# Designing a nanobody against a DUF6985 domain-containing protein from Pirellulaceae

Target sequence: MRIVTLLQLRLGSFSLSKGMSALTIEIPLLGRMTRDRQFSNWLCSEPIAVPFLNDQIGEFTLESYEQDRAKEDFHATIANLLAARPEVLEEIEPYLFQYYEDCQNFVEEEDEVRIDTPKDVWKFVRIEPSFMISRRGYGDEKVYVSFGGGVEWEEEHGLQIVMREGKEVVKIGPYDGHLTNSDAFDDETLENVIYVRVGQ

Starting nanobody, numbered sequentially along the chain: QVQLVESGGGLVQAGGSLRLSCGASGTIFFIHAMGWYRQASGKQRELVASISNAGNIEYADSVKGRFTISRDNAKNTVYLQMNSLKPEDTAVYYCKAVIKRLGDTTDYWGQGTQVTVSS

Predicted complex (target, then binder):
Amino acid sequence: MRIVTLLQLRLGSFSLSKGMSALTIEIPLLGRMTRDRQFSNWLCSEPIAVPFLNDQIGEFTLESYEQDRAKEDFHATIANLLAARPEVLEEIEPYLFQYYEDCQNFVEEEDEVRIDTPKDVWKFVRIEPSFMISRRGYGDEKVYVSFGGGVEWEEEHGLQIVMREGKEVVKIGPYDGHLTNSDAFDDETLENVIYVRVGQ
Amino acid sequence: QVQLVESGGGLVQAGGSLRLSCGASGTIFFIHAMGWYRQASGKQRELVASISNAGNIEYADSVKGRFTISRDNAKNTVYLQMNSLKPEDTAVYYCKAVIKRLGDTTDYWGQGTQVTVSS
């Protein structure tokens, strides 16, 4: 009955219907944000071009932004990421190739993915432009950007890339979800280790 | 597809403790958060605790100070340590994993494990 007013979905207008909110959250450089249907402390952006990925269209998800004590840290992180230059990909490349090399040590010769030069590694990678922006719950408690994708040499775990404050690459490798290798391995000596070699 | 397997439920006396485990397997990359929900008989499913990849934790008010969520850093496993259990904590406890992909958010649920707290 009173819930029936919720059936009057927006057709481009803000009605006076009770129980329906027309308020939106605006975030600098991302614009209007939408609350995630499945996880209520996530805010999701509209599609936006990502310059360092050659203007590929992506989506930003902010974890617990509304409750954060220093929202400006999120704003700075977003600004840094959107200002990032293609040189970020060049910084990633050697670590990505190391990941590839380590995985090849464990496959049969006929199943090998052959990459002729380190620069060719990107031909075997598909970045998913879905960026999770979170304040780290451990360590330095700074805001980080995590994203990933698929790699042809490791289909189960794929690829994770993490950028501290949207400007510094700090973790590359199989996706494990952690923001640093120190968190992933519970080892403070790995705080600034970007890729942890395997099979050495 | 993600598969979640819960364990550790059972019968316990009030004031006692239980530890629930939930392991995730399958296509597990892009899991961004895991958590525990519960559903008591005749009630709606409710959040108990969640932990994100960043290590950010939420608890329901009714369990704060008694329950602790944690992750095994190596195994995509989350735990719920439940102390000072009350009869009101009796419910089926479900593990949830949240995957965020471009344009989509997907939940995966375990089959649940019964926790029964006797007086």
């Amino acid at each position: 009955m009173r819930i029936v007013t919720l059936l009057q979905l927006r057709l481009g207008s803000f009605s006076l219907s009770k129980g329906m909110s027309a308020l939106t959250i605006e975030i600098p450089l991302l614009g209007r944000m939408t609350r995630d249907r499945q996880f209520s402390n996530w805010l999701c952006s509209e599609p936006i071009a990502v310059p360092f990925l050659n203007d590929q269209i992506g989506e930003f998800t902010l974890e617990s932004y509304e409750q954060d004590r220093a929202k400006e840290d999120f704003h700075a992180t977003i600004a840094n990421l959107l200002a990032a230059r293609p040189e970020v990909l060049e910084e990633i490349e050697p670590y990505l190739f190391q990941y590839y090399e380590d995985c090849q040590n464990f496959v049969e010769e006929e199943d090998e993915v052959r990459i002729d030069t380190p620069k060719d590694v990107w031909k075997f990678v598909r970045i998913e432009p879905s960026f999770m922006i979170s304040r780290r719950g451990y360590g330095d408690e700074k805001v980080y950007v995590s994203f990933g994708g698929g790699v042809e040499w490791e289909e189960e775990h794929g690829l994770q890339i993490v950028m501290r404050e949207g400007k510094e690459v700090v973790k590359i490798g199989p996706y494990d979800g952690h923001l640093t290798n120190s968190d992933a391995f519970d080892d403070e000596t790995l705080e600034n280790v970007i890729y942890v070699r395997v099979g050495q | 597809q993600v598969q979640l397997v819960e364990s550790g439920g059972g019968l316990v006396q009030a004031g006692g403790s239980l530890r629930l485990s939930c392991g995730a397997s399958g296509t597990i990359f892009f899991i961004h958060a895991m958590g525990w929900y519960r559903q008591a008989s005749g009630k709606q499913r409710e959040l108990v605790a969640s932990i994100s990849n960043a290590g950010n934790i939420e608890y329901a008010d009714s369990v704060k100070g008694r329950f602790t969520i944690s992750r095994d850093n190596a195994k995509n496993t989350v735990y719920l340590q439940m102390n000072s259990l009350k009869p009101e904590d009796t419910a089926v406890y479900y593990c949830k994993a949240v995957i965020k992909r471009l344009g989509d958010t997907t939940d995966y649920w375990g089959q649940g494990t019964q926790v029964t707290v006797s007086s």

All structures and effects on binding described here are computer predictions, not measurements.

## CDR1 and the base of CDR3

The first mutant, p.Phe30Tyr, leaves predicted affinity about the same. In CDR1, the binder's Phe30 lies against target Glu128, Gly148 and Gly149. Tyrosine adds a hydrogen bond to Glu128 but gives up the glycines, and the binder's Arg101 stops packing against that glutamate. These changes may cancel out, and Phe30 stays.

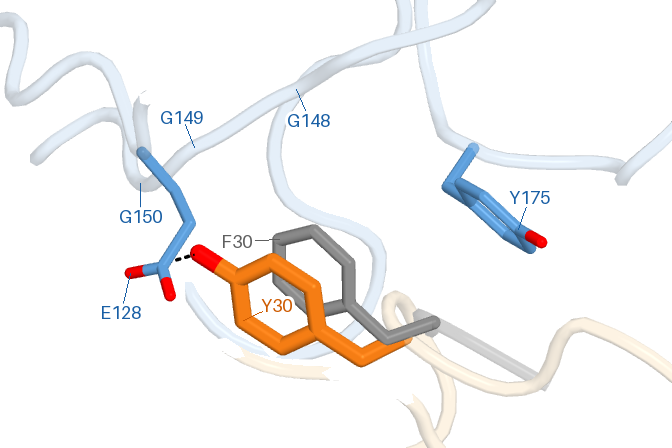
The p.Phe30Tyr site near target Glu128, Gly148, Gly149 and Tyr175, with the old side chain in gray, the new one in orange and target residues in blue. Only one of the repeated predictions is pictured each time, with dashes for its possible hydrogen bonds; the text counts only contacts that most of the models share.

With p.Val98Ile, in CDR3, computed binding goes up. Both side chains rest on the target's Phe39 and Trp42, so the likely gain is a closer fit, with isoleucine's extra carbon covering more of these aromatic rings. The gain comes even though binder Phe30 loses target Gly148 and binder Lys100 loses its salt bridge to target Asp36. This mutant becomes the working design.

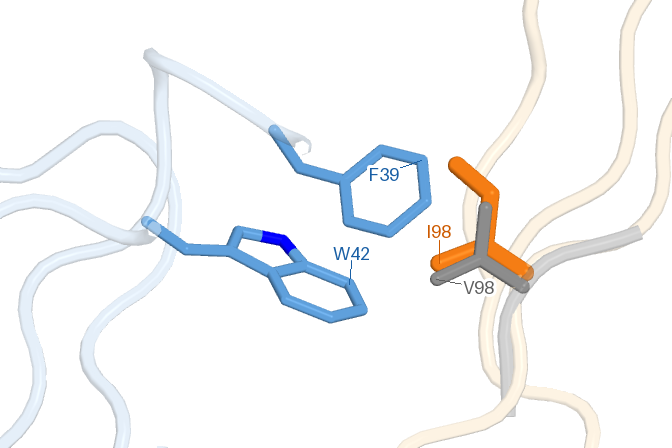
The p.Val98Ile replacement beside target Phe39 and Trp42.

The CDR1 replacement p.Phe29Asn has little effect on predicted affinity. Phenylalanine touches target Glu156, His157 and Tyr175, whereas asparagine keeps only His157. Elsewhere, binder Lys96 gains a hydrogen bond to the backbone of target Gln38, and framework Arg71 loses one to the backbone of target Asp176. The ring at position 29 appears dispensable, but the replacement is not carried forward.

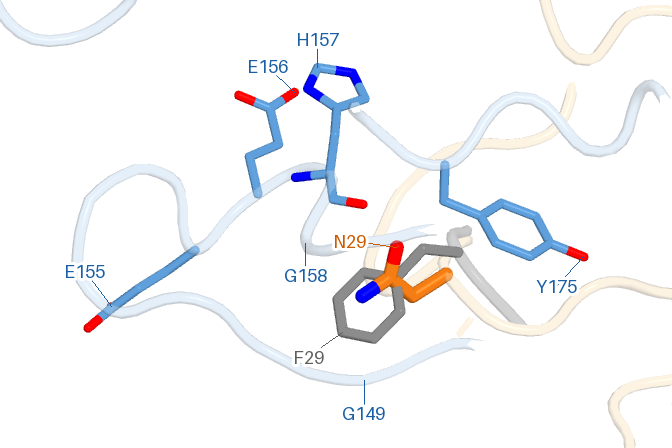
The p.Phe29Asn replacement near target Glu156, His157 and Tyr175.

## Around the target's Glu128, Tyr175 and Asp36

Computed binding goes down with p.Arg101Val. The binder's Arg101, in CDR3, both packs against target Glu128 and forms a salt bridge with it. Valine still touches the glutamate but has no charge to pair with it, which probably explains the decline. Renewed contact between binder Phe30 and target Gly148 and Gly149 does not compensate.

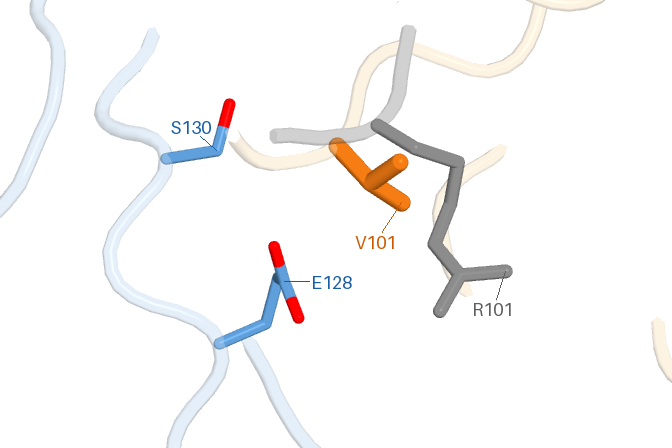
The p.Arg101Val replacement with target Glu128 and Ser130.

At the same position, p.Arg101His is predicted to diminish binding. Histidine packs against target Glu128 and hydrogen-bonds to it, but it is shorter than arginine and mostly uncharged at neutral pH. The binder's neighboring Leu102 also loses its backbone hydrogen bond to Glu128 and its contact with target Glu59. A polar partner seems a poor substitute for a charged one, so Arg101 is kept.

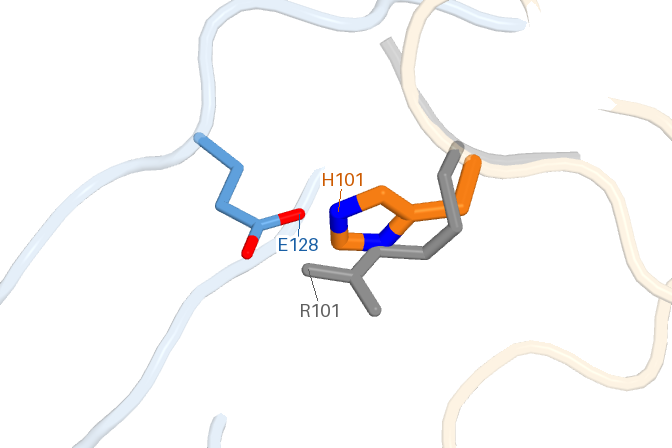
The p.Arg101His replacement next to target Glu128.

For the double mutant p.Ile31Tyr/p.Ile51Glu, predicted affinity is lower. In CDR1, the backbone of Ile31 hydrogen-bonds to target Tyr175, while tyrosine only grazes Tyr175 and Gly177. In CDR2, Glu51 makes a hydrogen bond to target Tyr138, which isoleucine hardly reaches. Binder Asn53 and Arg71 also lose their hydrogen bonds to target Tyr175 and Asp176, respectively. Disruption around Tyr175 is a plausible cause, but the two replacements cannot be judged separately, and neither is kept.

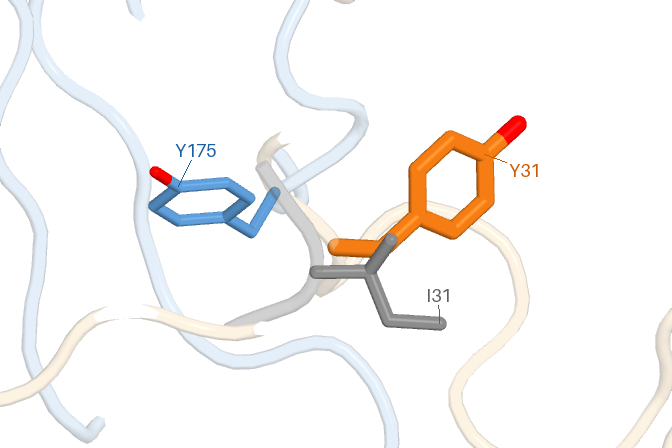
The p.Ile31Tyr replacement beside target Tyr175.

Back in CDR3, p.Arg101Tyr makes computed binding go down. Tyrosine abandons target Glu128 and merely brushes Gly149. CDR1 contacts rearrange too, with binder Phe30 trading Glu128 for target Tyr175 and binder Ile31 losing its backbone hydrogen bond to that tyrosine. Valine, histidine and tyrosine differ widely in shape, yet all lack the salt bridge, which points to charge pairing as the reason to retain arginine.

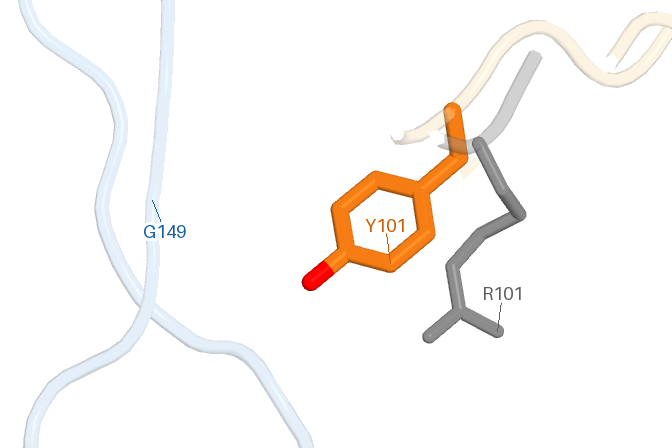
The p.Arg101Tyr replacement near target Gly149, with the old binder superimposed on the new pose.

The mutant p.Thr105Ala has lower predicted affinity. Further along CDR3, the binder's Thr105 hydrogen-bonds to target Asp36 and packs against it. Alanine does neither, making a backbone hydrogen bond to target Arg37 instead. Binder Lys100 regains its salt bridge to Asp36, but the Arg101 salt bridge to target Glu128 and the Gly103 backbone bond to target Glu59 disappear. Threonine may help position the whole loop, and it stays.

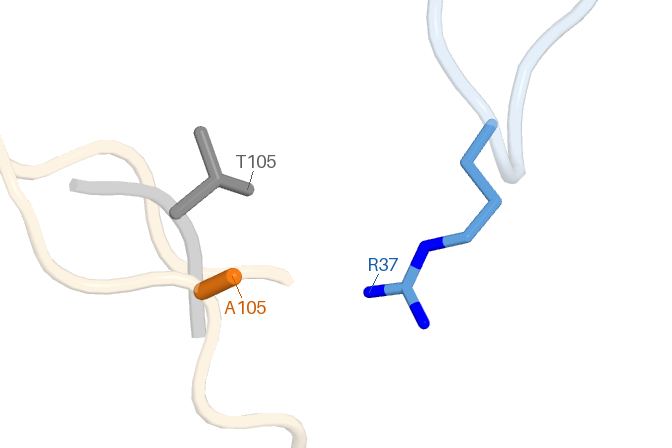
The p.Thr105Ala replacement near target Arg37, with the old binder superimposed on the new pose.

## The CDR3 tip and the flanking loops

The replacement p.Gly103Phe is predicted to boost binding. At the tip of CDR3, glycine offers only a backbone hydrogen bond to target Glu59. Phenylalanine preserves that bond and lays its ring against target Pro47, Ile57, Gly58 and Glu59, probably burying a partly hydrophobic surface that glycine leaves uncovered. Binder Ser50, Lys96 and Lys100 also pick up contacts with target Phe39, Gln38 and Thr61, respectively. The working design now carries Ile98 and Phe103.

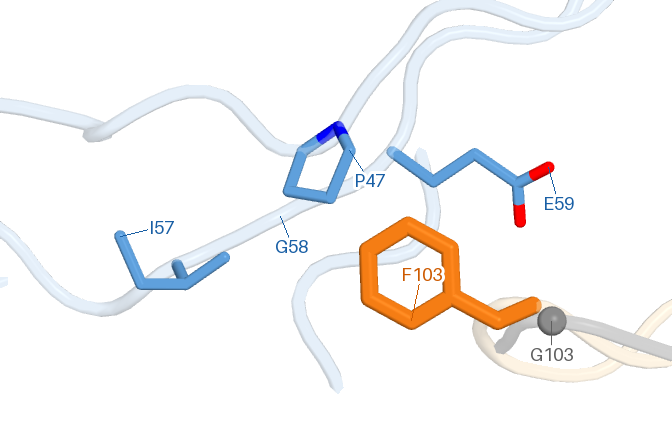
The p.Gly103Phe replacement with target Pro47, Ile57, Gly58 and Glu59.

On this background, p.Phe29Asn leaves computed binding essentially unchanged. The binder's Phe29 touches target Glu156 and His157, and asparagine again holds on to His157 alone. As before, this target loop seems to accept a small polar residue about as well as an aromatic one. The working design keeps Phe29.

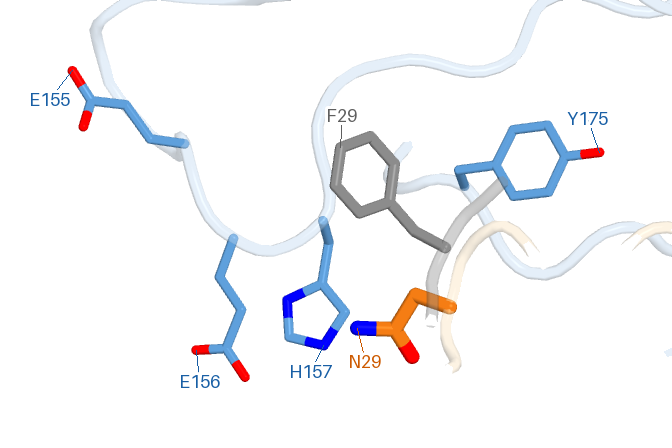
The p.Phe29Asn replacement near target Glu155, Glu156, His157 and Tyr175.

Predicted affinity holds roughly steady with p.Ile31Leu. In the working design, Ile31 has no consistent contact with the target, while leucine restores the backbone hydrogen bond to target Tyr175. Binder Phe30 gains target Glu128 and Gly148, and binder Phe29 loses target Glu156. Swapping these similar aliphatic side chains seems only to reshuffle CDR1 contacts, so Ile31 remains.

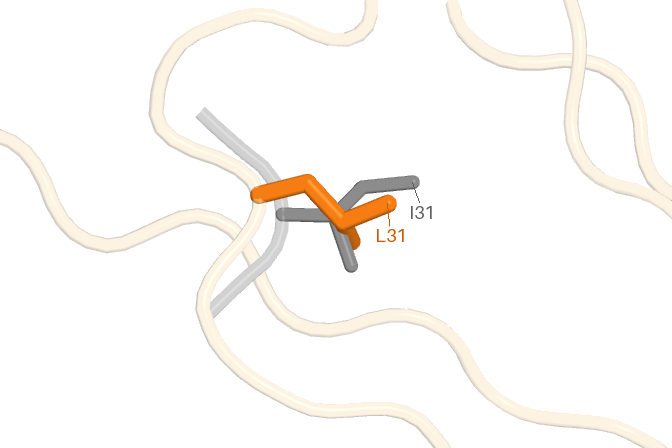
The p.Ile31Leu replacement, with no target residue close enough to be drawn.

With p.Thr105Ser, computed binding goes down sharply. Threonine hydrogen-bonds to target Asp36 and packs against Asp36 and Gln38, but serine makes no lasting contact despite keeping a hydroxyl. The nanobody shifts on the target: its Ile28 meets target Glu156 and His157, while its Ala33 and Ala54 let go of target Phe39 and Gly137. Since alanine also fares worse here, threonine's branched shape may be what holds the hydroxyl in place, although a missing methyl group hardly explains so large a change.

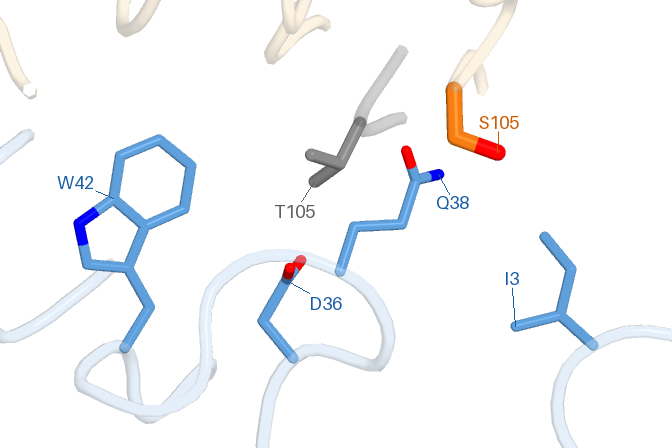
The p.Thr105Ser replacement with target Asp36, Gln38 and Trp42.

The pair p.Ser52Val/p.Phe103Pro is predicted to diminish binding greatly. In CDR2, Ser52 hydrogen-bonds to target Glu63, which valine can only lean against. In CDR3, proline loses the ring's contacts from target Pro47 to Glu59 and the backbone bond to Glu59; it also has no amide hydrogen to donate. Binder Lys100 and Leu102 stop packing against target Met132 and Glu128, respectively. Either replacement could be costly, and both are dropped.

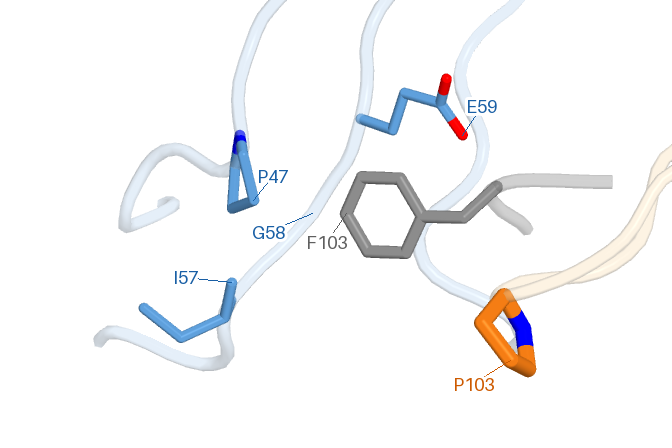
The p.Phe103Pro replacement with target Pro47, Ile57, Gly58 and Glu59.

For p.Phe30Arg, predicted affinity is much lower. By now the binder's Phe30 only skims target Glu128, and arginine forms no stable contact even with this acidic residue nearby. The binding pose moves, and binder Lys100 loses both its packing against target Trp42 and its salt bridge to target Glu59. The slight original contact does not explain the drop. Given that tyrosine is tolerated earlier, an aromatic ring may support the shape of CDR1, and Phe30 is retained.

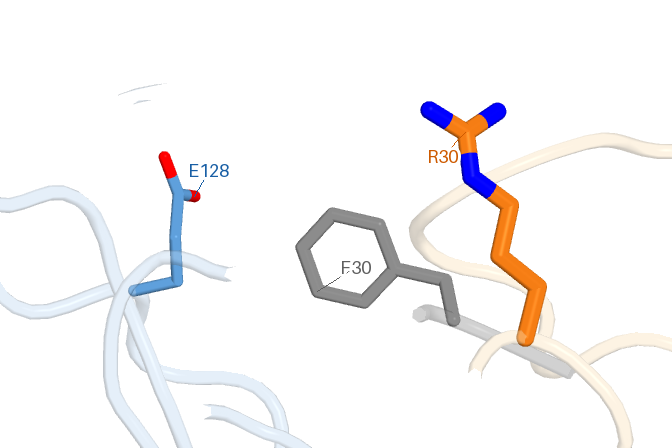
The p.Phe30Arg replacement near target Glu128.

## Around the target's Phe39, Glu63 and Ile57

Computed binding goes down for p.Ser52Arg/p.Lys96Thr. Arginine replaces serine's hydrogen bond to target Glu63 with a salt bridge, and also reaches target Phe39 and Ser64. At the start of CDR3, threonine loses lysine's hydrogen bond to the backbone of target Gln38. Binder Ala33 and Ser50 both come away from Phe39, suggesting that the long arginine crowds this patch, though the loss of Lys96 could matter as much. The new salt bridge is not enough, and the working design is unchanged.

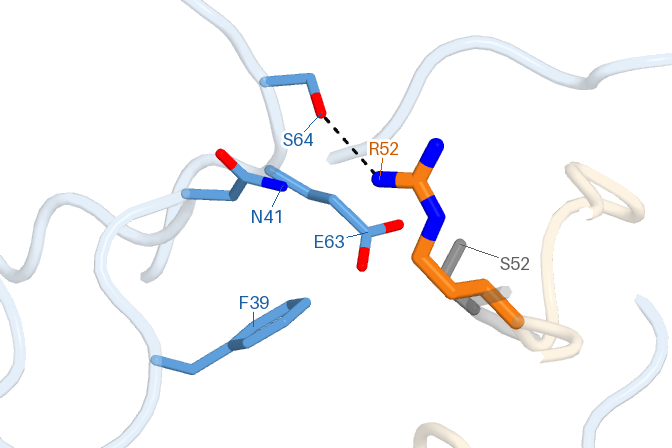
The p.Ser52Arg replacement among target Phe39, Asn41, Glu63 and Ser64.

The mutant p.Phe103Asn has far lower predicted affinity. Asparagine keeps neither the packing against target Pro47, Ile57, Gly58 and Glu59 nor the backbone bond to Glu59. Further away, binder Ala33 loses target Phe39 and binder Lys96 loses target Gln38. This single replacement supports the inference from glycine and the proline double mutant that the site favors a large hydrophobic side chain. Phe103 stays.

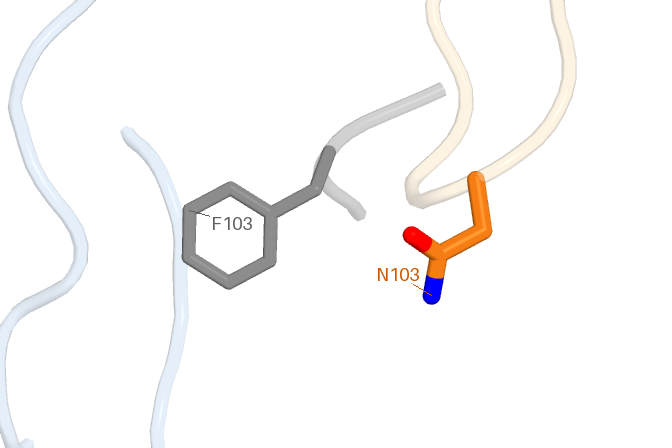
The p.Phe103Asn replacement, with the old binder superimposed on the new pose and no target residue near enough to be drawn.

In CDR1, p.Phe29Asn/p.Ala33Val is predicted to boost binding. Asn29 keeps the contact with target His157 and exchanges packing against Glu156 for a hydrogen bond to its backbone. Where alanine touches only target Phe39, Val33 reaches both Phe39 and Trp42. Binder Thr105 also gains Trp42, while binder Ser50 loses Phe39. Because p.Phe29Asn alone is neutral on the same background, valine's fuller packing is the likelier source of the gain, but it is never tried alone and the two may cooperate. Both replacements are carried forward.

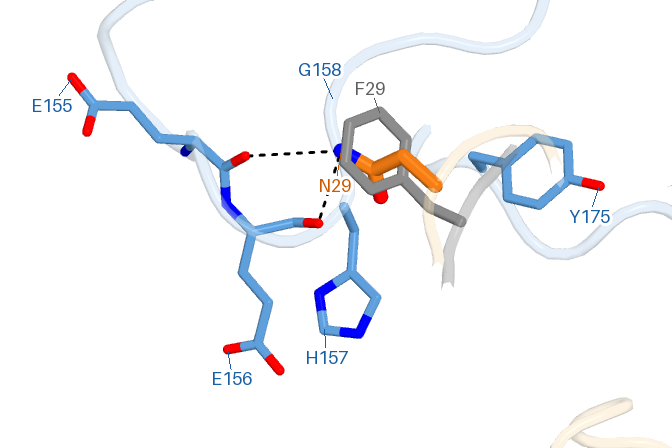
The p.Phe29Asn replacement beside target Glu156, His157 and Tyr175.

## The resulting complex

The best design overall is p.Phe29Asn/p.Ala33Val/p.Val98Ile/p.Gly103Phe. Its predicted affinity is much higher than that of the starting nanobody, and its interface is modelled with confidence.

Final sequence: QVQLVESGGGLVQAGGSLRLSCGASGTINFIHVMGWYRQASGKQRELVASISNAGNIEYADSVKGRFTISRDNAKNTVYLQMNSLKPEDTAVYYCKAIIKRLFDTTDYWGQGTQVTVSS

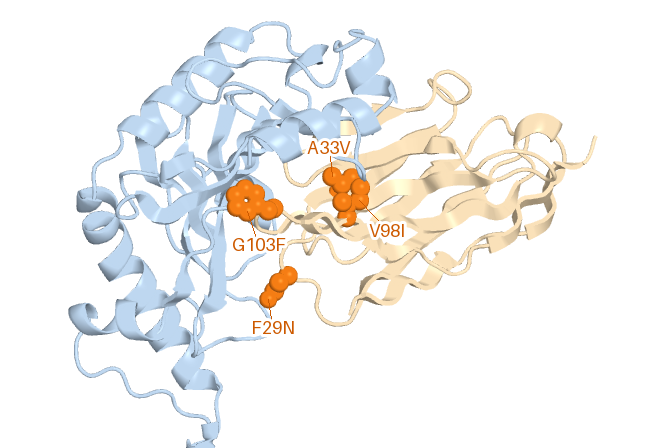
The whole final complex, with the target in pale blue, the binder in pale orange and the side chains that differ from the start as orange spheres.

## What this target wants from a binder

The predictions favor fuller hydrophobic packing at two sites. The target's Phe39 and Trp42 suit branched aliphatic side chains: isoleucine at binder position 98 and, less certainly, valine at 33. The surface formed by target Pro47, Ile57, Gly58 and Glu59 suits phenylalanine at 103, with the backbone hydrogen bond to Glu59 intact.

They also favor specific partners for the target's acidic residues, namely arginine at binder position 101 for Glu128 and threonine at 105 for Asp36. Binder Ser52, facing target Glu63, is worth keeping, although it is only replaced in double mutants. Binder Lys100, Leu102 and Asn53 make persistent contacts, but their side chains are untested. CDR1 allows some freedom, accepting phenylalanine or asparagine at 29, phenylalanine or tyrosine at 30, and isoleucine or leucine at 31.

The predictions argue against removing the charge at 101, trimming Thr105 even to serine, or putting a small or polar residue at 103. They also discourage adding arginine simply because a target glutamate is close: at position 30, and in the double mutant at 52, it comes with lower computed binding and lost contacts elsewhere in the interface.